The target is YoaO, an uncharacterized protein from Bacillus subtilis. Its site spans strands and loops, mixing exposed aromatic side chains with polar and charged ones.

Target sequence: KYEGSGKSGLWMSNLEKSDKTSIGPNYFLNLYWQGSKKEEKWTVVERITLYVDGEKYQDDNVDEYDLSEYTGDEMPGGGRMEDHISTFDYMPEDEVIGHDVLVKVEWRTGQKKQTEAIKLHKKPWYKK

Starting antibody Fv: VH: QVQLQESGPGLVKPSQTLSLTCSFSGFLLDDPVIALGWIRQPSGKGLEWLAYINVDDQKRYNPSLKSRLTISKDTSKNQVSLKITSVTAADTAVYFCARIEANVFVYWGQGTLVTVSS VL: DIQMTQSTSSLSASVGDRVTITCRASQRISKKLAWYQQKPGKAVKLLIYYASSLFSGVPSRFSGSGSGTDYTLTISSLQQEDFATYFCQQGYSTPLTFGQGTKLEIK

The predicted pose of the binder on its target:
Amino acid sequence: KYEGSGKSGLWMSNLEKSDKTSIGPNYFLNLYWQGSKKEEKWTVVERITLYVDGEKYQDDNVDEYDLSEYTGDEMPGGGRMEDHISTFDYMPEDEVIGHDVLVKVEWRTGQKKQTEAIKLHKKPWYKK
Amino acid sequence: QVQLQESGPGLVKPSQTLSLTCSFSGFLLDDPVIALGWIRQPSGKGLEWLAYINVDDQKRYNPSLKSRLTISKDTSKNQVSLKITSVTAADTAVYFCARIEANVFVYWGQGTLVTVSS
Amino acid sequence: DIQMTQSTSSLSASVGDRVTITCRASQRISKKLAWYQQKPGKAVKLLIYYASSLFSGVPSRFSGSGSGTDYTLTISSLQQEDFATYFCQQGYSTPLTFGQGTKLEIK
Repeated sequence: KYEGSGKSGLWMSNLEKSDKTSIGPNYFLNLYWQGSKKEEKWTVVERITLYVDGEKYQDDNVDEYDLSEYTGDEMPGGGRMEDHISTFDYMPEDEVIGHDVLVKVEWRTGQKKQTEAIKLHKKPWYKK
Repeated sequence: QVQLQESGPGLVKPSQTLSLTCSFSGFLLDDPVIALGWIRQPSGKGLEWLAYINVDDQKRYNPSLKSRLTISKDTSKNQVSLKITSVTAADTAVYFCARIEANVFVYWGQGTLVTVSS
Repeated sequence: DIQMTQSTSSLSASVGDRVTITCRASQRISKKLAWYQQKPGKAVKLLIYYASSLFSGVPSRFSGSGSGTDYTLTISSLQQEDFATYFCQQGYSTPLTFGQGTKLEIK
């Protein structure tokens, strides 16, 4: 399991493994807001870029993610819990294990634009 | 045991809204890697992906049609729906529902023909 | 958008033949390529994903290969039930796009 936090304290990110697929295990990227709930309602993620071993993995279809739309309290017709963004950057296991993963987040809160990079680290097995 | 079944109107008049429903069984939409989506195929022609949606209500649309497409889900009924507004004869096609895993169309429905005609 | 080109629209072959179908992407797609089989009146079937991985239940006479922009589907000994149309598809980025198809006909 890979995870990390941004230096700002505003973001945490991880790679979550899915084994429910019929085409073998895949990892997907999650991004979690860690700031105040007040700022969350005014925060829009403008771009998420995944880098593997220093190279852009894929990110040619950029959608904005308005955090006011992603609440754990409202799950219309089901869905995953709590305020987070799952990207469509699906990684087969061999593209994750043994590789350096970095997530660049570009966002705005109100009119203030910000960016940071989050390095993801493999969680040691003994901490499970 | 994955099963997908498309339901549609068969015939739609130009300028109207085309509504499609996919009913699925044999799995839950409970993992973000798994999406349900739509592909169409005009007679004797290639396949065109339209949209997909996952458990977190994350959506992707084919940009060539994005202004006319709406995808939605009702997980309590195990259904995913697609609407296409302002249809023309160019929208005549067989419409397929599919379970998509990591951008691979793993399981397909049988398809439903929609004809746009006056 | 990534264009997928299958240069051969129709191919004639006999039972027992080795058949190769090609697919070219307009850019590198990191082996995020799938192959599908379509027969009239039947649901489309996934054959190969990630360029070379055989989907469960697909006969071993089907294989895939390739990297970068150039990919192939091979049927090592053609059977009667293999006459169909074959499509490639890239899963590297949206919009997800398909080749135009290669119809495999009995000779």

Numbering runs sequentially along each chain, not by an antibody scheme. All structures and outcomes here are computed, not measured.

Initially, heavy CDR-H1 and CDR-H3 meet the target's Lys20–Ile23 loop and Tyr90, CDR-H2 covers target Phe88, and the light chain reaches target Ile23, Tyr57 and Gln58. Each variant is compared with the baseline, the best design so far.

## Variant 1

With heavy V55Y and N103R, the design ranks about the same, and neither swap is kept. Heavy Tyr55 reaches target Glu74 and Pro76, where valine had no stable partner. Heavy Arg103 trades packing against target Tyr90 for hydrogen bonds to Gln58 and the Phe88 backbone. Losses elsewhere in CDR-H2 may offset these gains.

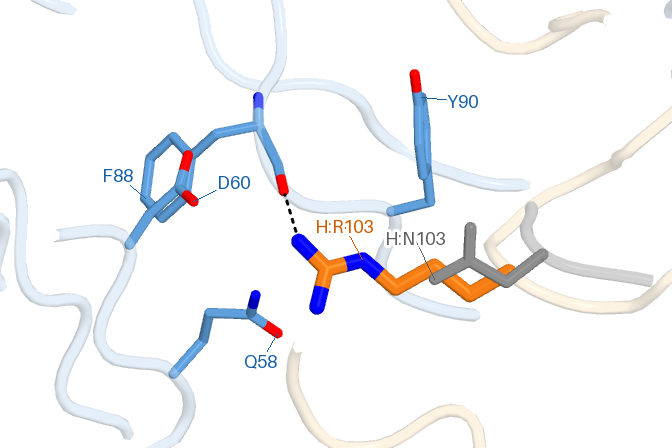
Heavy N103R near target Gln58, Asp60, Phe88 and Tyr90, with the old side chain gray, the new orange and target residues blue. Throughout, dashed lines are the polar contacts of just the one model drawn; the text goes by what most predictions agree on, which may be fewer bonds.

## Variant 2

Heavy I34W with E101N is predicted to bind worse and is dropped. Heavy Ile34 rests against target Lys20, whereas tryptophan only grazes Tyr90. Heavy Asn101 still engages target Ser22 but loses glutamate's Thr21 contact and Ile23 backbone bond. Either swap could loosen the hold on this loop.

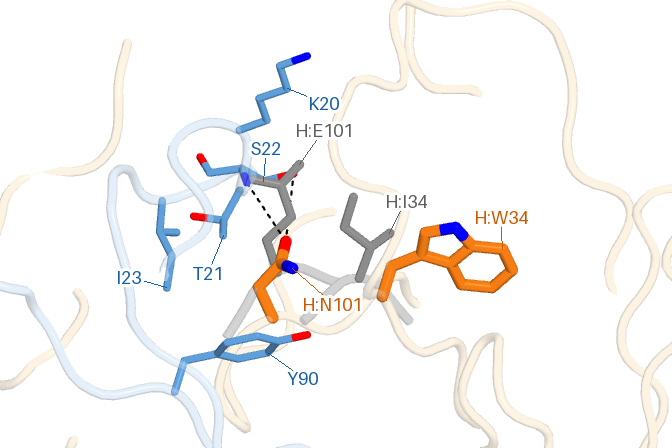
Heavy E101N and I34W with target Lys20–Ile23 and Tyr90.

## Variant 3

Light T94Y ranks better and becomes the baseline. Threonine in CDR-L3 scarcely reaches target Asp60 and Asn61; tyrosine lies against Asp60 while its backbone hydrogen-bonds to Asn61. The larger ring plausibly closes a gap.

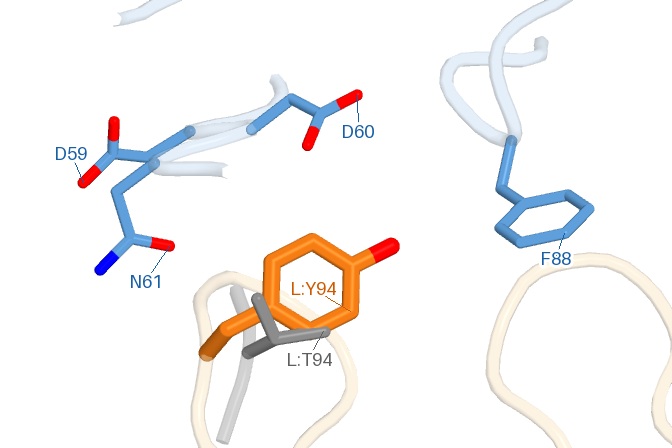
Light T94Y near target Asp60 and Asn61, with the old binder overlaid on the new pose.

## Variant 4

Heavy L28P and N103R leave computed binding about level, so the baseline stands. Neither leucine nor proline at heavy 28 steadily touches the target. Heavy Arg103 replaces glancing contacts with a hydrogen bond to target Gln58 and salt bridges to Asp60 and Asp89. However, the pose shifts, costing packing at target Lys20, Phe28 and Phe88.

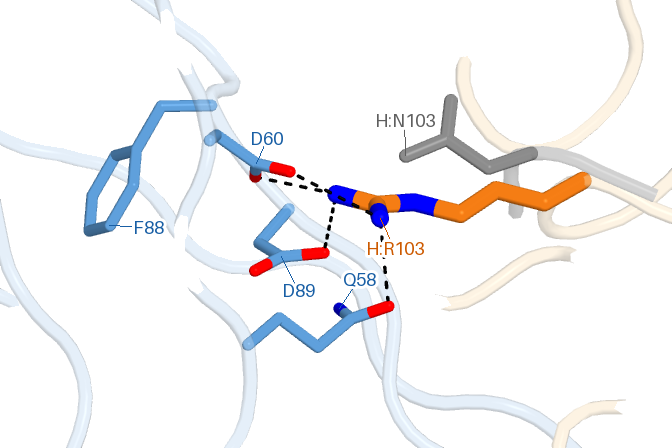
Heavy N103R with target Gln58, Asp60, Phe88 and Asp89.

## Variant 5

Heavy D31T ranks much the same and is not adopted. Threonine preserves this CDR-H1 position's packing against target Lys20 but loses the hydrogen bond to Ser18, suggesting that bond is dispensable.

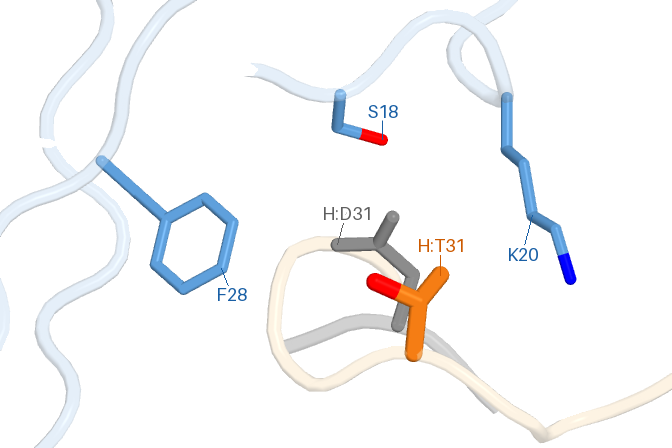
Heavy D31T beside target Ser18, Lys20 and Phe28.

## Variant 6

Combining heavy Q58R with light K32R, Y92E and Y94S sends computed binding down; all are discarded. Heavy Arg58 gains salt bridges to target Glu82 and Asp89, and light Arg32 one to Glu95. But the pose moves, and the light tyrosines' contacts along target Tyr57–Asn61 disappear. Lost aromatic packing is a likely cause, though no swap is isolated.

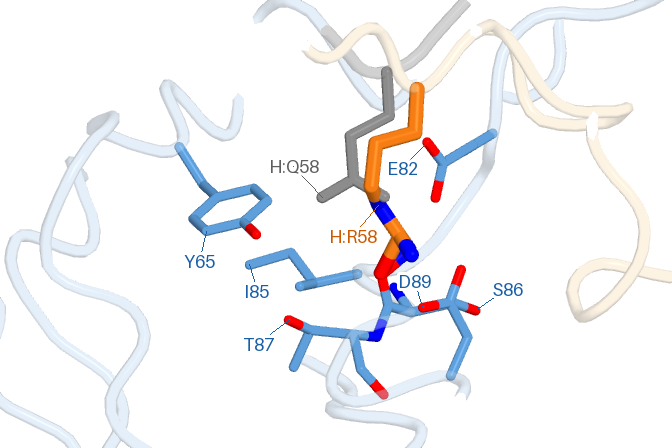
Heavy Q58R among target Glu82, Ser86, Thr87 and Asp89.

## Variant 7

With heavy L28P and I100A, computed binding goes up, and both enter the baseline. Neither position has lasting target contact before or after, so their contacts do not explain the gain. They may reshape CDR-H1 or CDR-H3. Elsewhere, light Lys32 acquires a salt bridge to target Asp89.

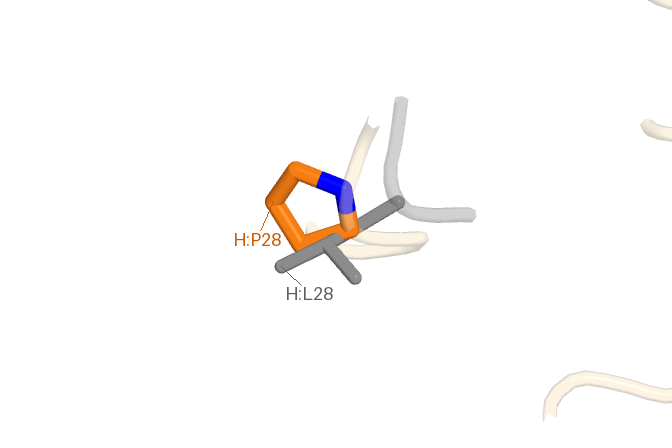
Heavy L28P, with no target residue close enough to draw.

## Variant 8

Heavy N103R alone ranks worse and is rejected. Heavy Asn103 shares a backbone hydrogen bond with target Phe88; arginine instead contacts Gln58–Asp60 and pairs with Asp89. The binder shifts, and heavy Arg60 loses its salt bridge to target Asp60. Arginine may be competing with light Lys32, which pairs with target Asp89 in the baseline.

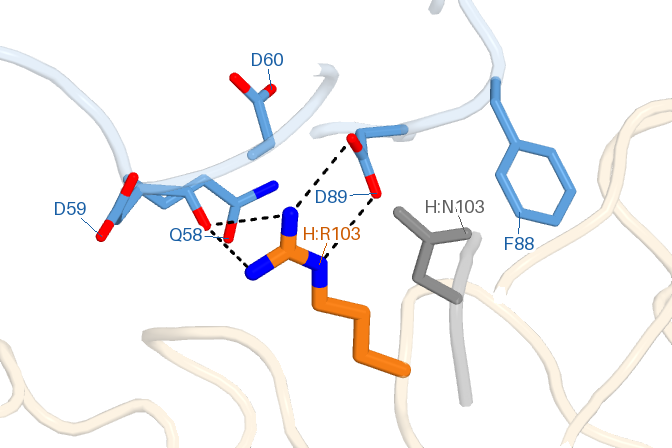
Heavy N103R near target Gln58–Asp60, Phe88 and Asp89.

## Variant 9

Heavy P28L and A100I with light S30N and Y94T are predicted to bind far worse, leaving the baseline unchanged. Light Asn30 gains a hydrogen bond to the target Tyr57 backbone, but light Thr94 merely brushes Asp60, and the pose changes. Undoing every swap kept so far probably accounts for the fall.

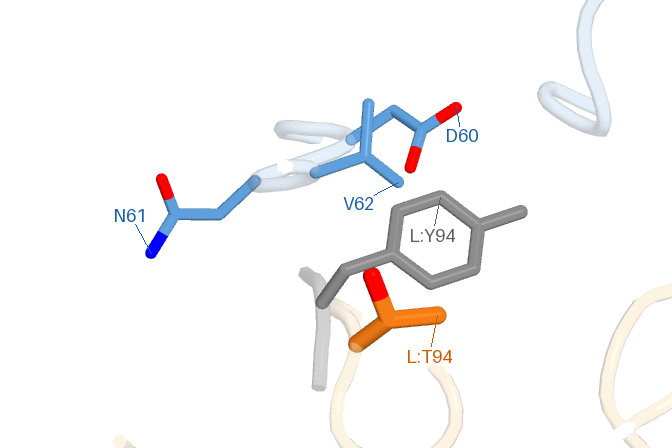
Light Y94T beside target Asp60, Asn61 and Val62.

## Variant 10

Heavy D56E and N103R with light S30N and K32L rank better, forming the new baseline. The longer heavy Glu56 hydrogen-bonds to target Ser86, and light Asn30 to the Lys56 and Tyr57 backbones, both replacing marginal contacts.

Light Leu32 lies against target Tyr57 and Gln58, giving up lysine's salt bridge to Asp89. Heavy Arg103 takes that partner and hydrogen-bonds to target Gln58 and the Asp59 and Phe88 backbones. Every earlier heavy Arg103 variant retains light Lys32 and fails to improve, so removing a competing charge may help, although no swap can be credited individually.

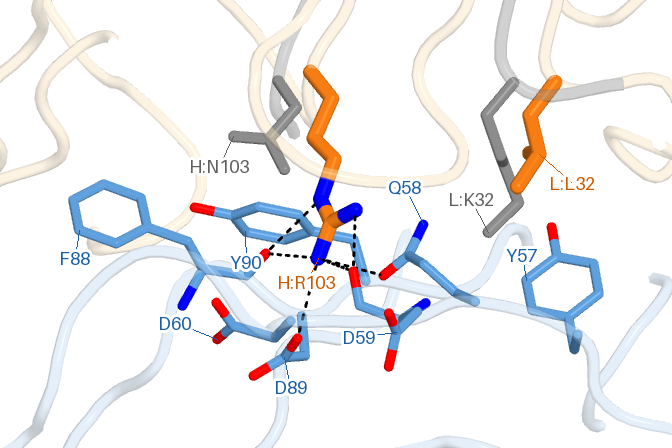
Heavy N103R and light K32L with target Tyr57–Asp60 and Phe88–Tyr90.

## Variant 11

Heavy Q58F and Y107L make little difference to the ranking and are set aside. Heavy Phe58 loses glutamine's hydrogen bond to target Tyr70 but extends its packing to Arg80, Ile85 and Ser86. Heavy Leu107 forfeits tyrosine's hold on target Ser22. The effects may cancel.

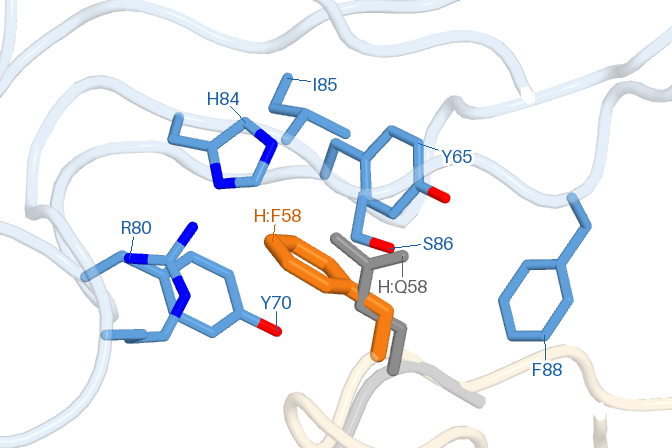
Heavy Q58F among target Tyr65, Tyr70, Ile85 and Phe88.

## Variant 12

After heavy D31S and light N30S, predicted binding holds steady, as does the baseline. Heavy Ser31 still contacts target Ser18 and Lys20, and light Ser30 keeps the bonds to the Lys56 and Tyr57 backbones. Small polar residues appear sufficient at both positions.

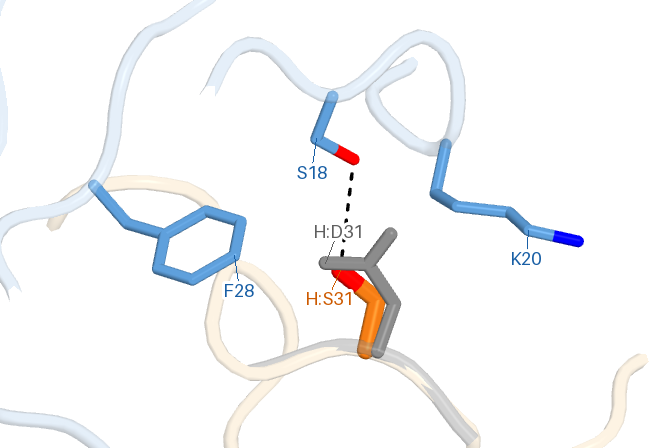
Heavy D31S with target Ser18, Lys20 and Phe28.

## Variant 13

Heavy V33S with Y61N ranks alongside the baseline and is not retained. Heavy Ser33 exchanges valine's packing on target Ser18, Thr21 and Tyr90 for a Ser18 hydrogen bond and Phe28 contact. Heavy position 61 switches its hydrogen bond from target Asp63 to Asp66. Together, these seem even trades.

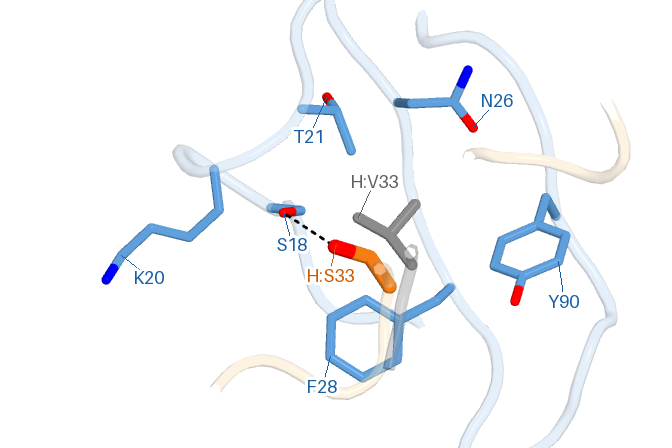
Heavy V33S near target Ser18, Thr21, Phe28 and Tyr90.

## Variant 14

Heavy E56K is predicted to bind about equally well, so glutamate stays. Lysine replaces the hydrogen bond to target Ser86 with bonds to Tyr70 and the Glu74 backbone. This CDR-H2 position apparently accommodates either charge by changing partners.

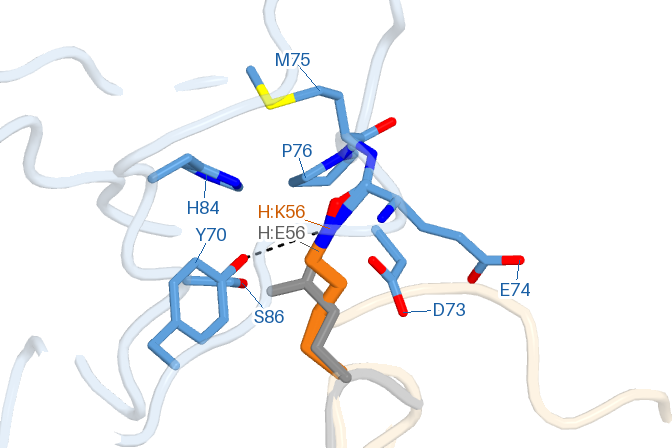
Heavy E56K beside target Tyr70, Glu74, Pro76 and Ser86.

## The resulting design

Variant 10 is the overall best and ranks far better than the start, with a confidently predicted interface. It carries heavy L28P, D56E, I100A and N103R, and light S30N, K32L and T94Y.

Final sequence: VH: QVQLQESGPGLVKPSQTLSLTCSFSGFPLDDPVIALGWIRQPSGKGLEWLAYINVEDQKRYNPSLKSRLTISKDTSKNQVSLKITSVTAADTAVYFCARAEARVFVYWGQGTLVTVSS VL: DIQMTQSTSSLSASVGDRVTITCRASQRINKLLAWYQQKPGKAVKLLIYYASSLFSGVPSRFSGSGSGTDYTLTISSLQQEDFATYFCQQGYSYPLTFGQGTKLEIK

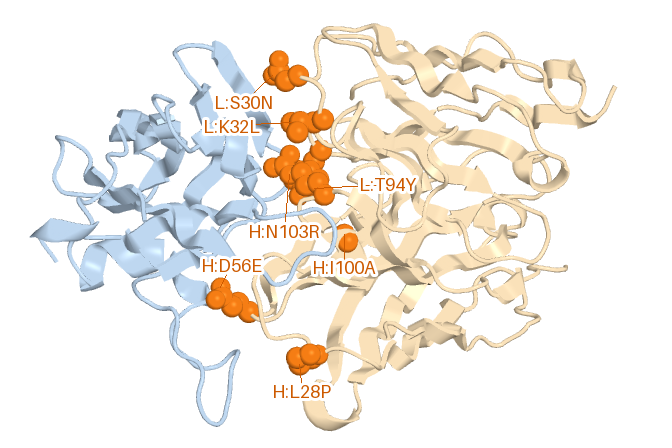
The final complex, with the target pale blue, the binder pale orange and side chains that differ from the start as orange spheres.

## What the predictions favor

Along target Lys56–Val62, the predictions favor tyrosine at light 94 and, less directly, light 92. They favor heavy Arg103 against target Asp89 only in a combination that includes neutral light Leu32. Heavy Pro28 and Ala100 help as a pair, apparently indirectly.

Heavy Glu101 holds the target's Thr21–Ile23 loop, while heavy Tyr52 and Arg60 cover Phe88, though the latter two are never varied. Heavy 31 and light 30 accept small polar residues, and heavy 56 either charge.

The predictions argue against shrinking light 94, combining heavy Trp34 with Asn101, and adding heavy Arg103 while light Lys32 remains. New salt bridges bring no computed gain where the pose shifts and established packing is lost.